Substitutions in a minibinder against a molybdenum-pterin binding protein

The target was a molybdenum-pterin binding protein from Desulfovibrionales.

Target sequence: MKTSARNSFTGTVSQIRTGTILSEVEVKTASGLAVVSVITNESKAALGVAEGKKLTAIVKAPWVILVKDSELEKTSARNRYQGTITAINEGSISAEVIGKLEDGTVMCALITDESVKKLGLKVGEKTWFLFKAFSVILNAE

Starting binder sequence: SDFDEEYMNPEDRIFYEFAPEALEEYKKEYMEKYGATEEEYAEYYITGEFDDKFWDYVEKKFEEYLQ

Co-folded model of the target and the binder:
């Protein structure tokens, strides 16, 4: 089992929304999982971002938010994924929460031990993994 | 993840370092404007409305920061 402080999603660019100096870029994995990132327009040019371009989206585990409330089904928030908790690895002040999405994708969040208790997180139960597009790094490989 | 972050485009690194600060300022402004509690902001934070509004906000603030 890989214990990683980050999450990686390799796929192809499926949608781009370009603003004045930033672009919102959607990468879709082979399993159909969509990950949205915000990058600078300068980076977009340097990476050659275009529909069909192969890129890897990276999110550090501390940037992943766990939400137990089912109200997420009512919103259109970017980067929200329901998964089943497969492990909770508690340290002295923080915990690594590992889950598996329905498509087999492994998700990892690093939160406080206090948050694990407050949210009532348990192995075998479902939770939402969520991260913001401005926390997602895009890499050519 | 020490190696992946070291190889990202420099402009993205600057934005990545900037965005958390902008987020804290946005949160303060939102909570003051609407009289929101921490819990109410947290509920807003996880919505698509936040995503859209913060996109407009952070782009403007980052543009100002780079000047």
């Amino acid at each position: 089992m890989k214990t990683s402080a980050r999450n990686s999603f390799t796929g192809t660019v499926s949608q781009i929304r370009t603003g004045t100096i930033l672009s919102e870029v959607e990468v879709k994995t082979a399993s159909g999982l969509a990950v949205v990132s915000v990058i600078t327009n300068e980076s977009k040019a340097a990476l050659g971002v275009a529909e069909g371009k192969k890129l890897t989206a990276i999110v550090k585990a501390p940037w992943v938010i766990l939400v137990k409330d089912s109200e997420l089904e009512k919103t259109s928030a970017r980067n929200r994924y329901q998964g089943t908790i497969t492990a909770i690895n508690e340290g002295s002040i923080s915990a690594e929460v590992i889950g598996k999405l329905e498509d087999g994708t492994v998700m990892c969040a690093l939160i406080t031990d206090e948050s694990v208790k407050k949210l009532g997180l348990k192995v075998g139960e479902k939770t939402w993994f969520l991260f913001k597009a401005f926390s997602v790094i895009l890499n050519a490989e | 993840s020490d190696f992946d972050e070291e190889y990202m485009n420099p402009e993205d690194r600057i934005f990545y370092e900037f965005a958390p600060e902008a987020l804290e300022e946005y949160k303060k402004e939102y909570m003051e404007k609407y009289g929101a509690t921490e819990e109410e902001y947290a509920e807003y934070y996880i919505t698509g409305e936040f995503d859209d509004k913060f996109w407009d906000y952070v782009e403007k603030k980052f543009e100002e920061y780079l000047q």

Nothing here was measured at the bench; both structures and binding outcomes are predictions.

Step 1 made Leu23→Val and Phe50→Ile in the starting binder, the initial reference. Both original residues lay against target Phe134, and Phe50 also touched target Lys132. The predicted outcome was a steep decline in binding. No reliable pose emerged, but smaller, beta-branched side chains may have covered Phe134 poorly.

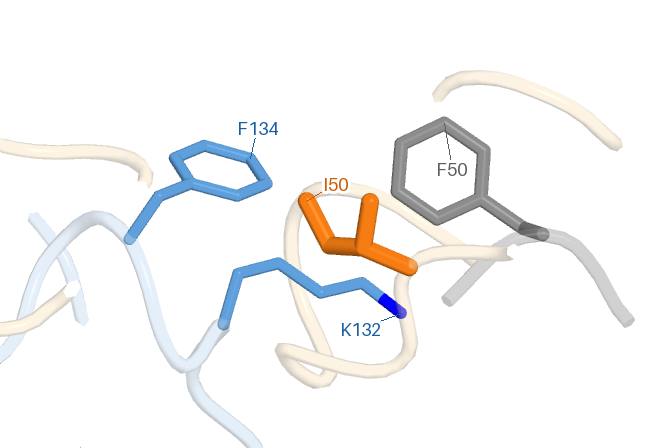
Phe50→Ile overlaid on the earlier pose, with the old side chain gray, the new one orange, and target Lys132 and Phe134 blue. Only one of the repeated predictions is pictured each time, with dashes for its possible hydrogen bonds; a bond that most other predictions lack is treated as absent in the text.

Step 2 combined Phe3→Trp, Asp51→Asn and Glu59→Asp. Phe3 grazed target Arg6, Asp51 had a salt bridge to target Lys132 and a hydrogen bond to the Arg78 backbone, and Glu59 hydrogen-bonded to the target backbone from Thr20 to Leu22. For this binder, the set was predicted to hinder binding severely. The complex could not be modelled confidently, and losing the salt bridge is one possible cause.

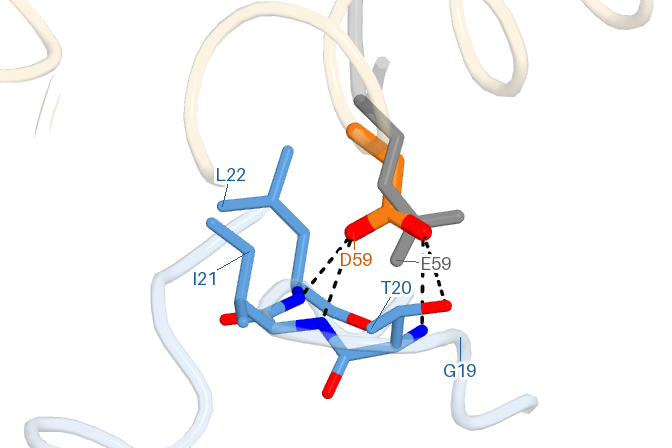
Glu59→Asp beside target Gly19, Thr20, Ile21 and Leu22.

Step 3 brought Glu11→Asp, Asp12→Gln and Trp55→Phe. Glu11 sat against the like-charged target Glu42, Asp12 hydrogen-bonded to target Thr40 and Ser43, and Trp55 covered target Arg17, Leu22, Ser23, Glu24 and Val38. The trio seemed to enhance predicted affinity and became the reference. Asp11 and Gln12 now made backbone hydrogen bonds with target Ser43, Gln12 reached the backbone of target Leu138, and Phe55 kept target Leu22, Glu24 and Val38. Elsewhere, binder Phe3 gained target Ile58 and binder Phe62 gained target Thr40. Less repulsion or better seating could explain the gain, though no substitution was isolated.

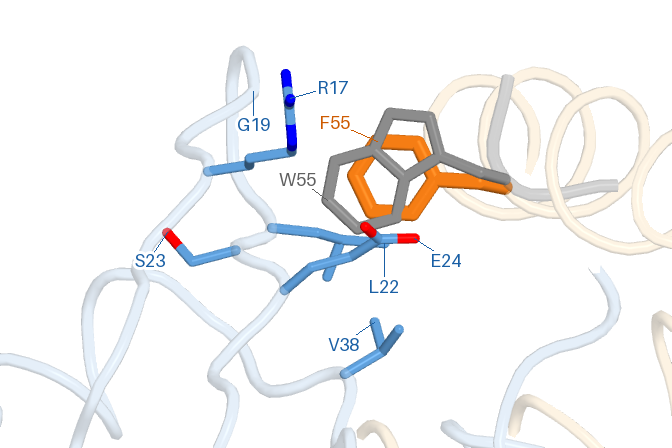
Trp55→Phe among target Arg17, Leu22, Glu24 and Val38.

Step 4 paired Asp4→Tyr with Ile46→Leu. Asp4 had a salt bridge to target Lys60, while Ile46 nestled against target Val67, Leu72 and Leu130. Placed in the reference, the pair shifted modelled binding unfavorably. Tyr4 only brushed Lys60 and Leu46 missed Leu72, so either the lost charge pair or the altered shape could have been responsible.

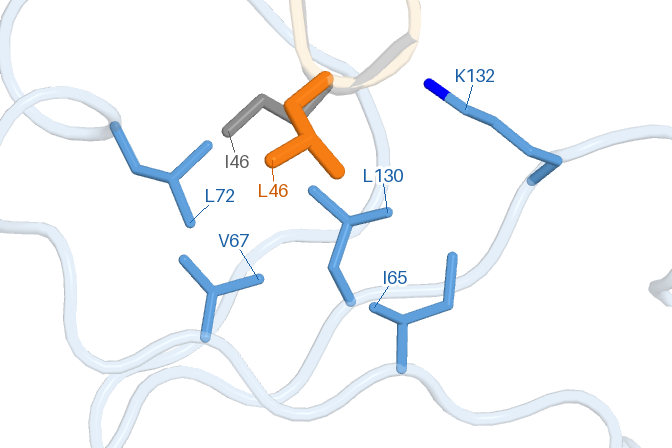
Ile46→Leu near target Val67, Leu72 and Leu130.

Step 5 tried Tyr45→Phe, Ile46→Leu and Thr47→Ser. Tyr45 rested on target Ile65 and Lys132, Ile46 on the same hydrophobic patch as before, and Thr47 skimmed target Ala77 and Lys132. The computed result was a decline in binding. Phe45 kept the tyrosine's contacts and Ser47 stayed peripheral, but Leu46 again lost target Leu72, suggesting that isoleucine's branching suited this patch better.

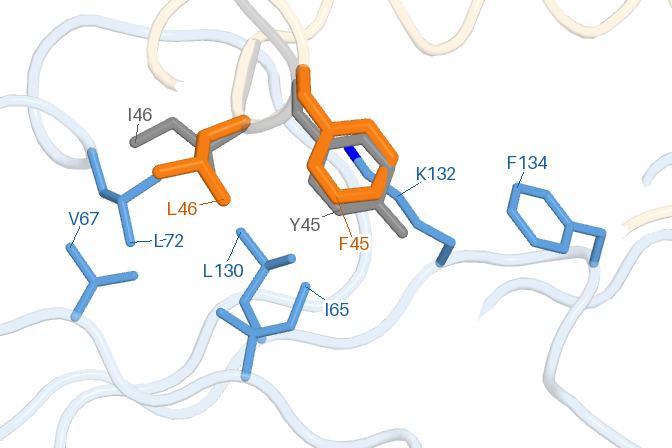
Ile46→Leu and Tyr45→Phe with target Ile65, Val67, Leu72, Leu130 and Lys132.

Step 6 introduced Gly48→Tyr and Glu59→Asn. Gly48 lay just within reach of target Ser76, Ala77 and Arg78, and Glu59 held the target loop from Gly19 to Leu22. In this binder, the pair was expected to hinder binding greatly. There was no dependable pose to inspect, though a tyrosine ring may not have fitted where glycine had been.

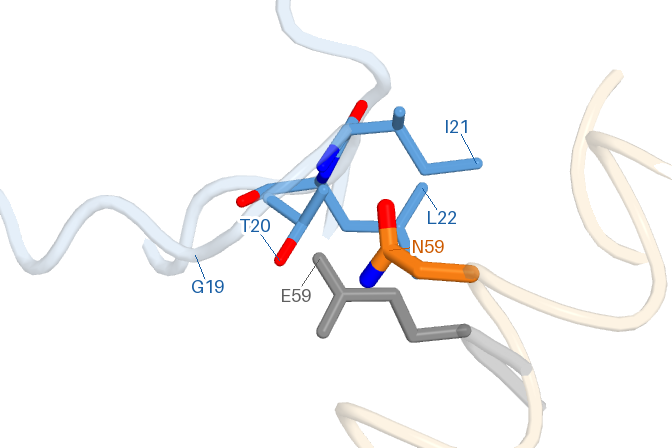
Glu59→Asn overlaid on the earlier pose, beside target Gly19 to Leu22.

Step 7 made Tyr7→Asn, Thr47→Ser and Glu59→Ala. Tyr7 hydrogen-bonded to target Arg6 and touched target Ile58, Thr47 was marginal, and Glu59 bonded to the target loop backbone. These seemed to leave predicted affinity about intact, and the reference stayed. Asn7 had no stable partner, Ser47 remained marginal, Ala59 kept only target Leu22, and binder Asp4 lost its salt bridge. Those polar contacts apparently added little, perhaps because water competes for them.

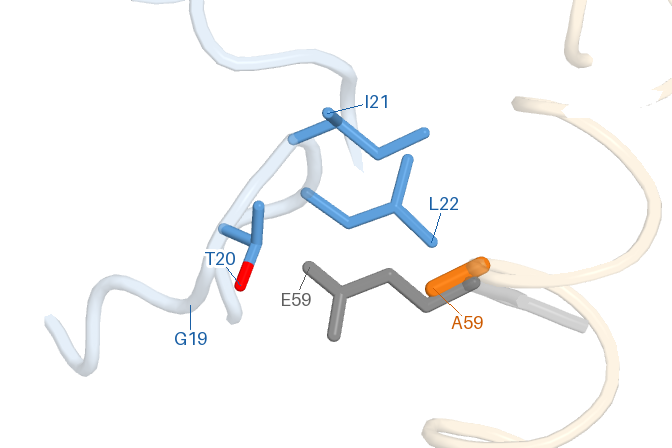
Glu59→Ala against target Gly19, Thr20, Ile21 and Leu22.

Step 8 combined Phe3→Ala, Phe15→Gly and Phe55→Ala. Phe3 touched target Arg6, Ile58 and Lys60. The other two rings shared target Leu22 and Val38, with Phe15 extending to target Thr40 and Phe134. In the reference, these substitutions shifted predicted binding sharply for the worse. No credible complex resulted, probably because much hydrophobic surface was gone, and glycine may also have loosened the second helix.

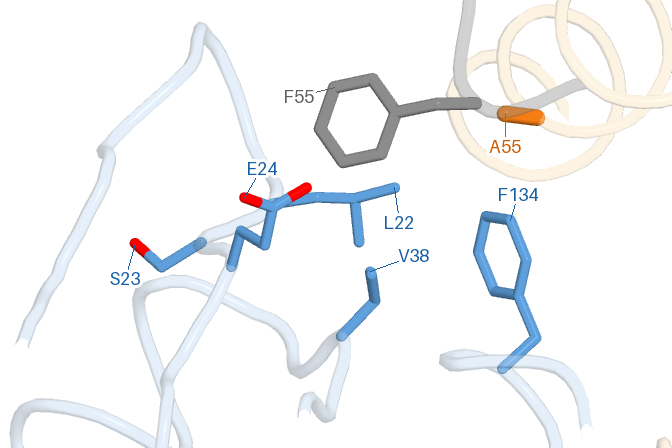
Phe55→Ala near target Leu22, Glu24, Val38 and Phe134.

Step 9 tested Tyr7→Trp and Phe62→Val. Tyr7 lay on target Arg6 and Ile58, and Phe62 on target Ile21, Leu22 and Thr40. The outcome was a large drop in computed binding. With the pose uncertain, I can only suggest that tryptophan crowded its site or that valine fell short of the hydrophobic loop.

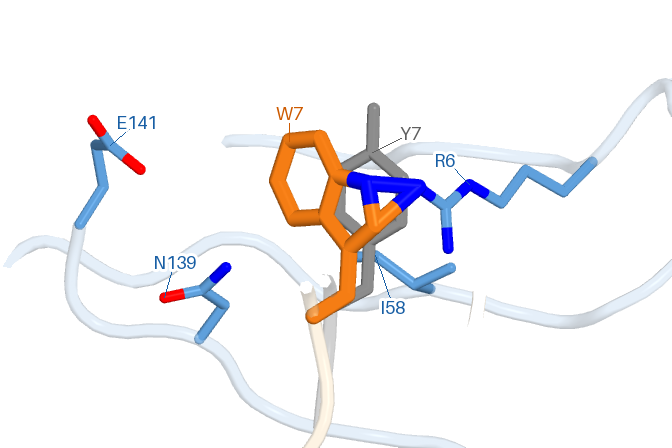
Tyr7→Trp beside target Arg6, Ile58 and Asn139.

Step 10 paired Tyr45→Phe with Val58→Leu. Tyr45 contacted target Ile65 and Lys132, with a backbone hydrogen bond to the latter, while Val58 hardly reached target Leu22. For this binder, the pair was predicted to help binding, and both were carried into the reference. Phe45 preserved those contacts, and Leu58 lightly touched target Phe134 as well as Leu22. Such small differences do not really explain the gain, although leucine's greater helix propensity may have contributed.

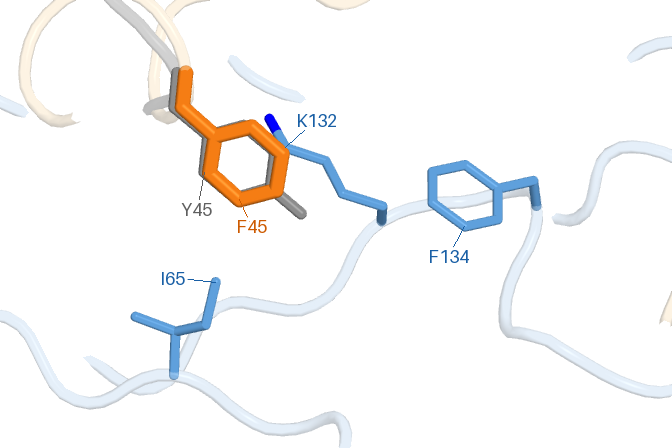
Tyr45→Phe with target Ile65, Lys132 and Phe134.

Step 11 made Leu58→Phe and Glu59→Gln, where Leu58 skirted target Leu22 and Phe134 and Glu59 held the target loop. Together they seemed to diminish modelled affinity greatly. Phe58 pressed on Leu22 and Gln59 kept the loop hydrogen bonds, but binder Asp4 and Tyr7 lost their bonds to target Lys60 and Asn139. The bulkier ring may have changed how the binder sat.

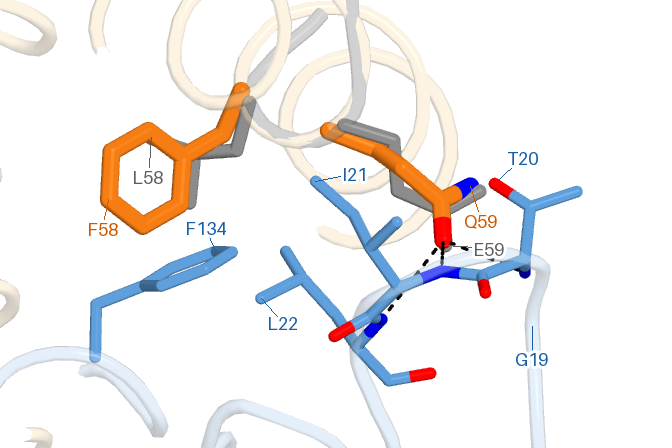
Glu59→Gln and Leu58→Phe by target Gly19 to Leu22 and Phe134.

Step 12 brought Pro20→Lys, Asp52→Asn and Phe55→Trp. Pro20 touched target Trp63, Asp52 paired with target Arg78 close to Glu24, and Phe55 covered target Gly19, Leu22, Glu24 and Val38. Added to the reference, they shifted predicted binding very unfavorably. Lys20 still met Trp63, Asn52 lost the salt bridge, and Trp55 traded Gly19 for target Ser23. Binder Phe15 also came off target Phe134, so the larger ring may have disturbed neighboring packing.

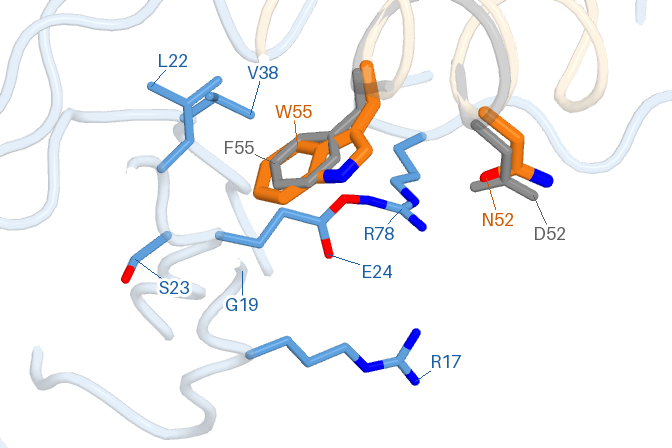
Phe55→Trp and Asp52→Asn with target Leu22, Glu24, Val38 and Arg78.

Step 13 tried Phe3→Ala, Phe45→Tyr and Asp52→Glu. Phe3 lay across target Arg6, Ile58, Lys60 and Ile137, Phe45 sat on target Ile65 and Lys132, and Asp52 bridged to target Arg78. The predicted outcome was essentially no change, so the reference remained. Tyr45 kept its contacts, while Ala3 and Glu52 had no lasting ones. Both the ring at position 3 and the Arg78 salt bridge therefore looked dispensable.

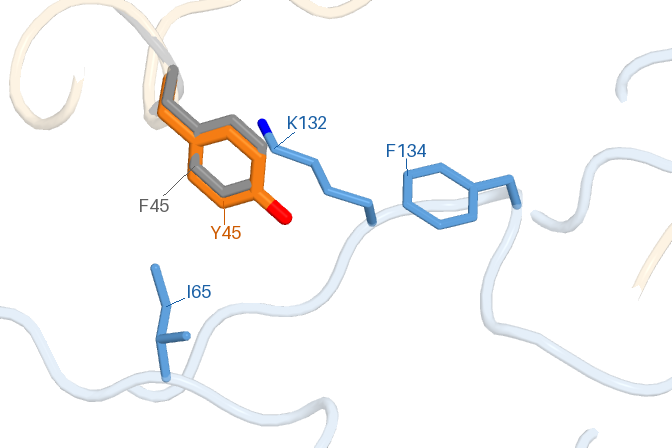
Phe45→Tyr next to target Ile65, Lys132 and Phe134.

Step 14 combined Asp4→Asn, Phe54→Tyr and Phe55→Val. Asp4 paired with target Lys60, Phe54 leaned on target Phe134, and Phe55 covered the target patch around Leu22 and Val38. Here the set was computed to hinder binding badly. Asn4 hydrogen-bonded to Lys60 and Tyr54 retained Phe134, but Val55 only grazed target Glu24 and Val38. Uncovering that patch is a plausible cause, though the other substitutions may share the blame.

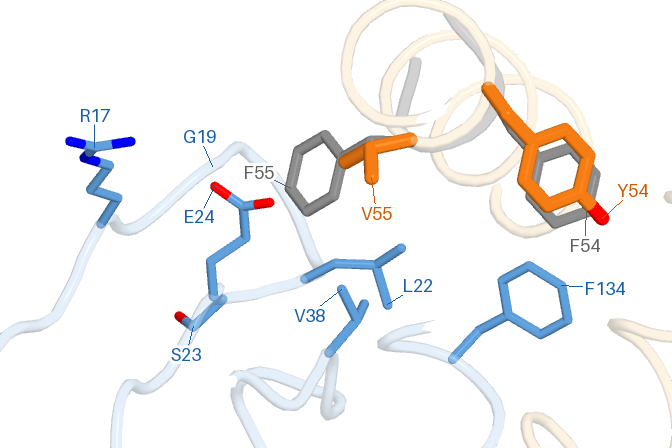
Phe55→Val and Phe54→Tyr among target Leu22, Glu24, Val38 and Phe134.

Step 15 introduced Phe3→Trp and Phe62→Tyr. Phe3 occupied the target surface around Ile58, and Phe62 touched target Ile21 and Thr40. The pair seemed to leave computed affinity roughly intact and was not kept. Trp3 found no consistent contact, whereas Tyr62 held both partners, suggesting room for a hydroxyl on that ring.

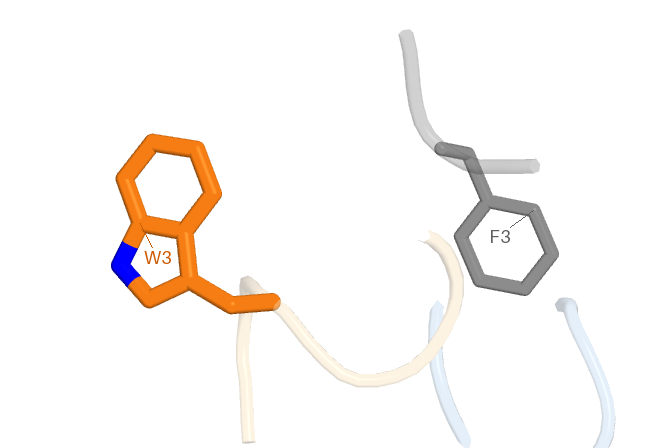
Phe3→Trp with the old binder overlaid on the new pose and no target residue near enough to draw.

Step 16 made Ala19→Gln and Leu58→Ser. Ala19 sat against target Phe134, and Leu58 brushed that ring and target Leu22. Placed in the reference, the pair moved predicted binding downward. Gln19 added a hydrogen bond to the Phe134 backbone and Ser58 kept the light contacts, but binder Tyr16 and Pro20 slipped off target Ser135 and Trp63. Glutamine may have displaced the second helix, or serine may have weakened the fourth.

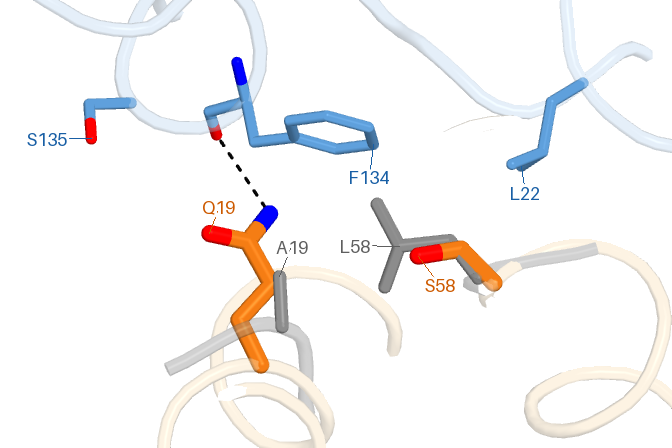
Ala19→Gln and Leu58→Ser near target Leu22, Phe134 and Ser135.

Step 17 paired Met8→Trp with Asp51→Tyr. Met8 rested on target Ile137, and Asp51 engaged target Arg78 and Lys132. The modelled result was a steep fall in binding. No trustworthy pose was obtained, but tyrosine cannot supply a negative charge between those basic residues, and either new ring could have clashed.

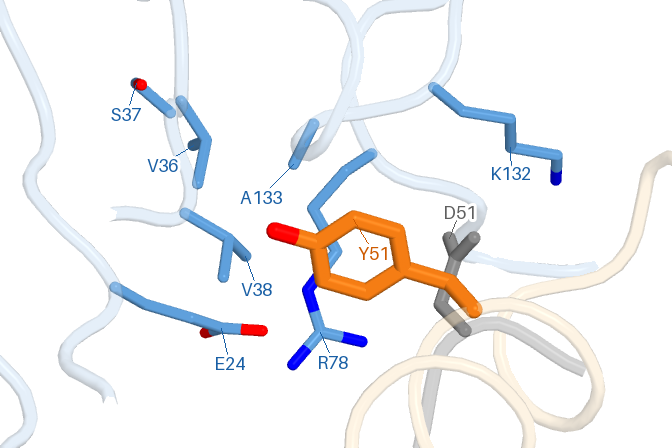
Asp51→Tyr overlaid on the earlier pose, near target Glu24, Val38, Arg78 and Lys132.

Step 18 tested Asn9→Asp and Glu59→Gln. Asn9 scarcely reached target Leu47, and Glu59 bonded to the target backbone from Thr20 to Leu22. For this binder, the pair was predicted to be about neutral, and the reference stood. Asp9 hydrogen-bonded to target Ser43 and Gln59 preserved the loop bonds, while some hydrogen bonds elsewhere were lost or rearranged. This tolerance of glutamine pointed to Phe58 as the likelier problem in step 11.

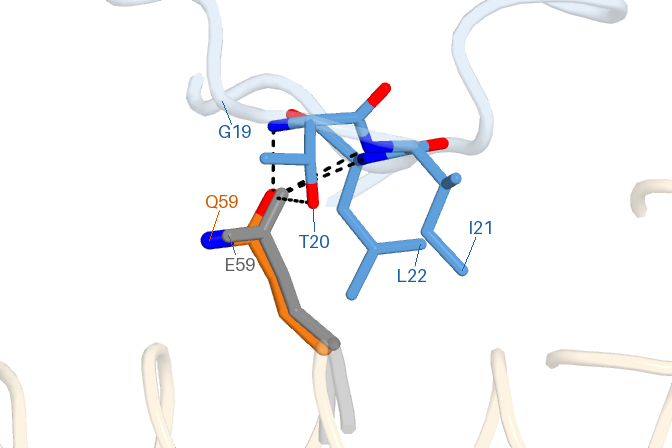
Glu59→Gln alongside target Gly19, Thr20, Ile21 and Leu22.

Step 19 combined Phe50→Thr, Asp51→Ser and Phe55→Leu. Phe50 leaned on target Lys132, Asp51 linked that lysine and target Arg78, and Phe55 lay over target Leu22 and Val38. The set seemed to diminish predicted affinity drastically. The binder could not be placed with confidence, plausibly because one helix lost two rings and a charge together.

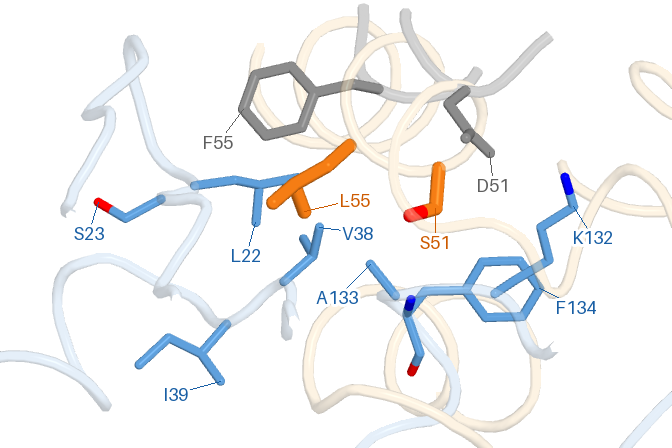
Phe55→Leu and Asp51→Ser overlaid on the earlier pose, with target Leu22, Val38, Lys132 and Phe134.

The best design overall was the reference from step 10, carrying Glu11→Asp, Asp12→Gln, Tyr45→Phe, Trp55→Phe and Val58→Leu. It was predicted to bind far better than the start, with a confidently modelled interface.

Final binder sequence: SDFDEEYMNPDQRIFYEFAPEALEEYKKEYMEKYGATEEEYAEYFITGEFDDKFFDYLEKKFEEYLQ

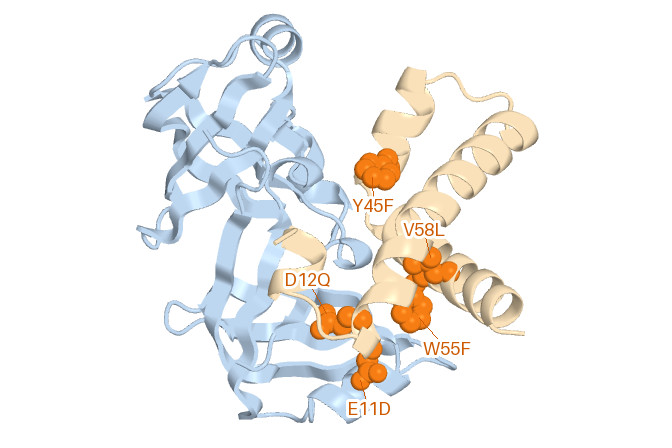
The whole final complex, with the target pale blue, the binder pale orange, and side chains that differ from the start as orange spheres.

For this target, the predictions favor hydrophobic cover over Leu22, Val38 and Phe134, supplied by binder Phe15, Leu23, Phe54 and Phe55. Around that center they favor binder Phe50 and a small acidic residue at 51 against target Lys132, isoleucine at 46 to reach target Leu72, and phenylalanine or tyrosine at 45 and 62. The preferred binder also had Asp11 and Gln12 for hydrogen bonding, a small residue at 19 and leucine at 58. Since substitutions always came in groups, each of these assignments is an inference.

Binder positions 3, 7, 52 and 59 could each give up contacts at little predicted cost. The predictions argue against combinations that shrink the central rings, remove the charge at 51, or put large aromatics at 8, 48 or 58, and they lean toward phenylalanine at 55 over anything larger or smaller that was tried.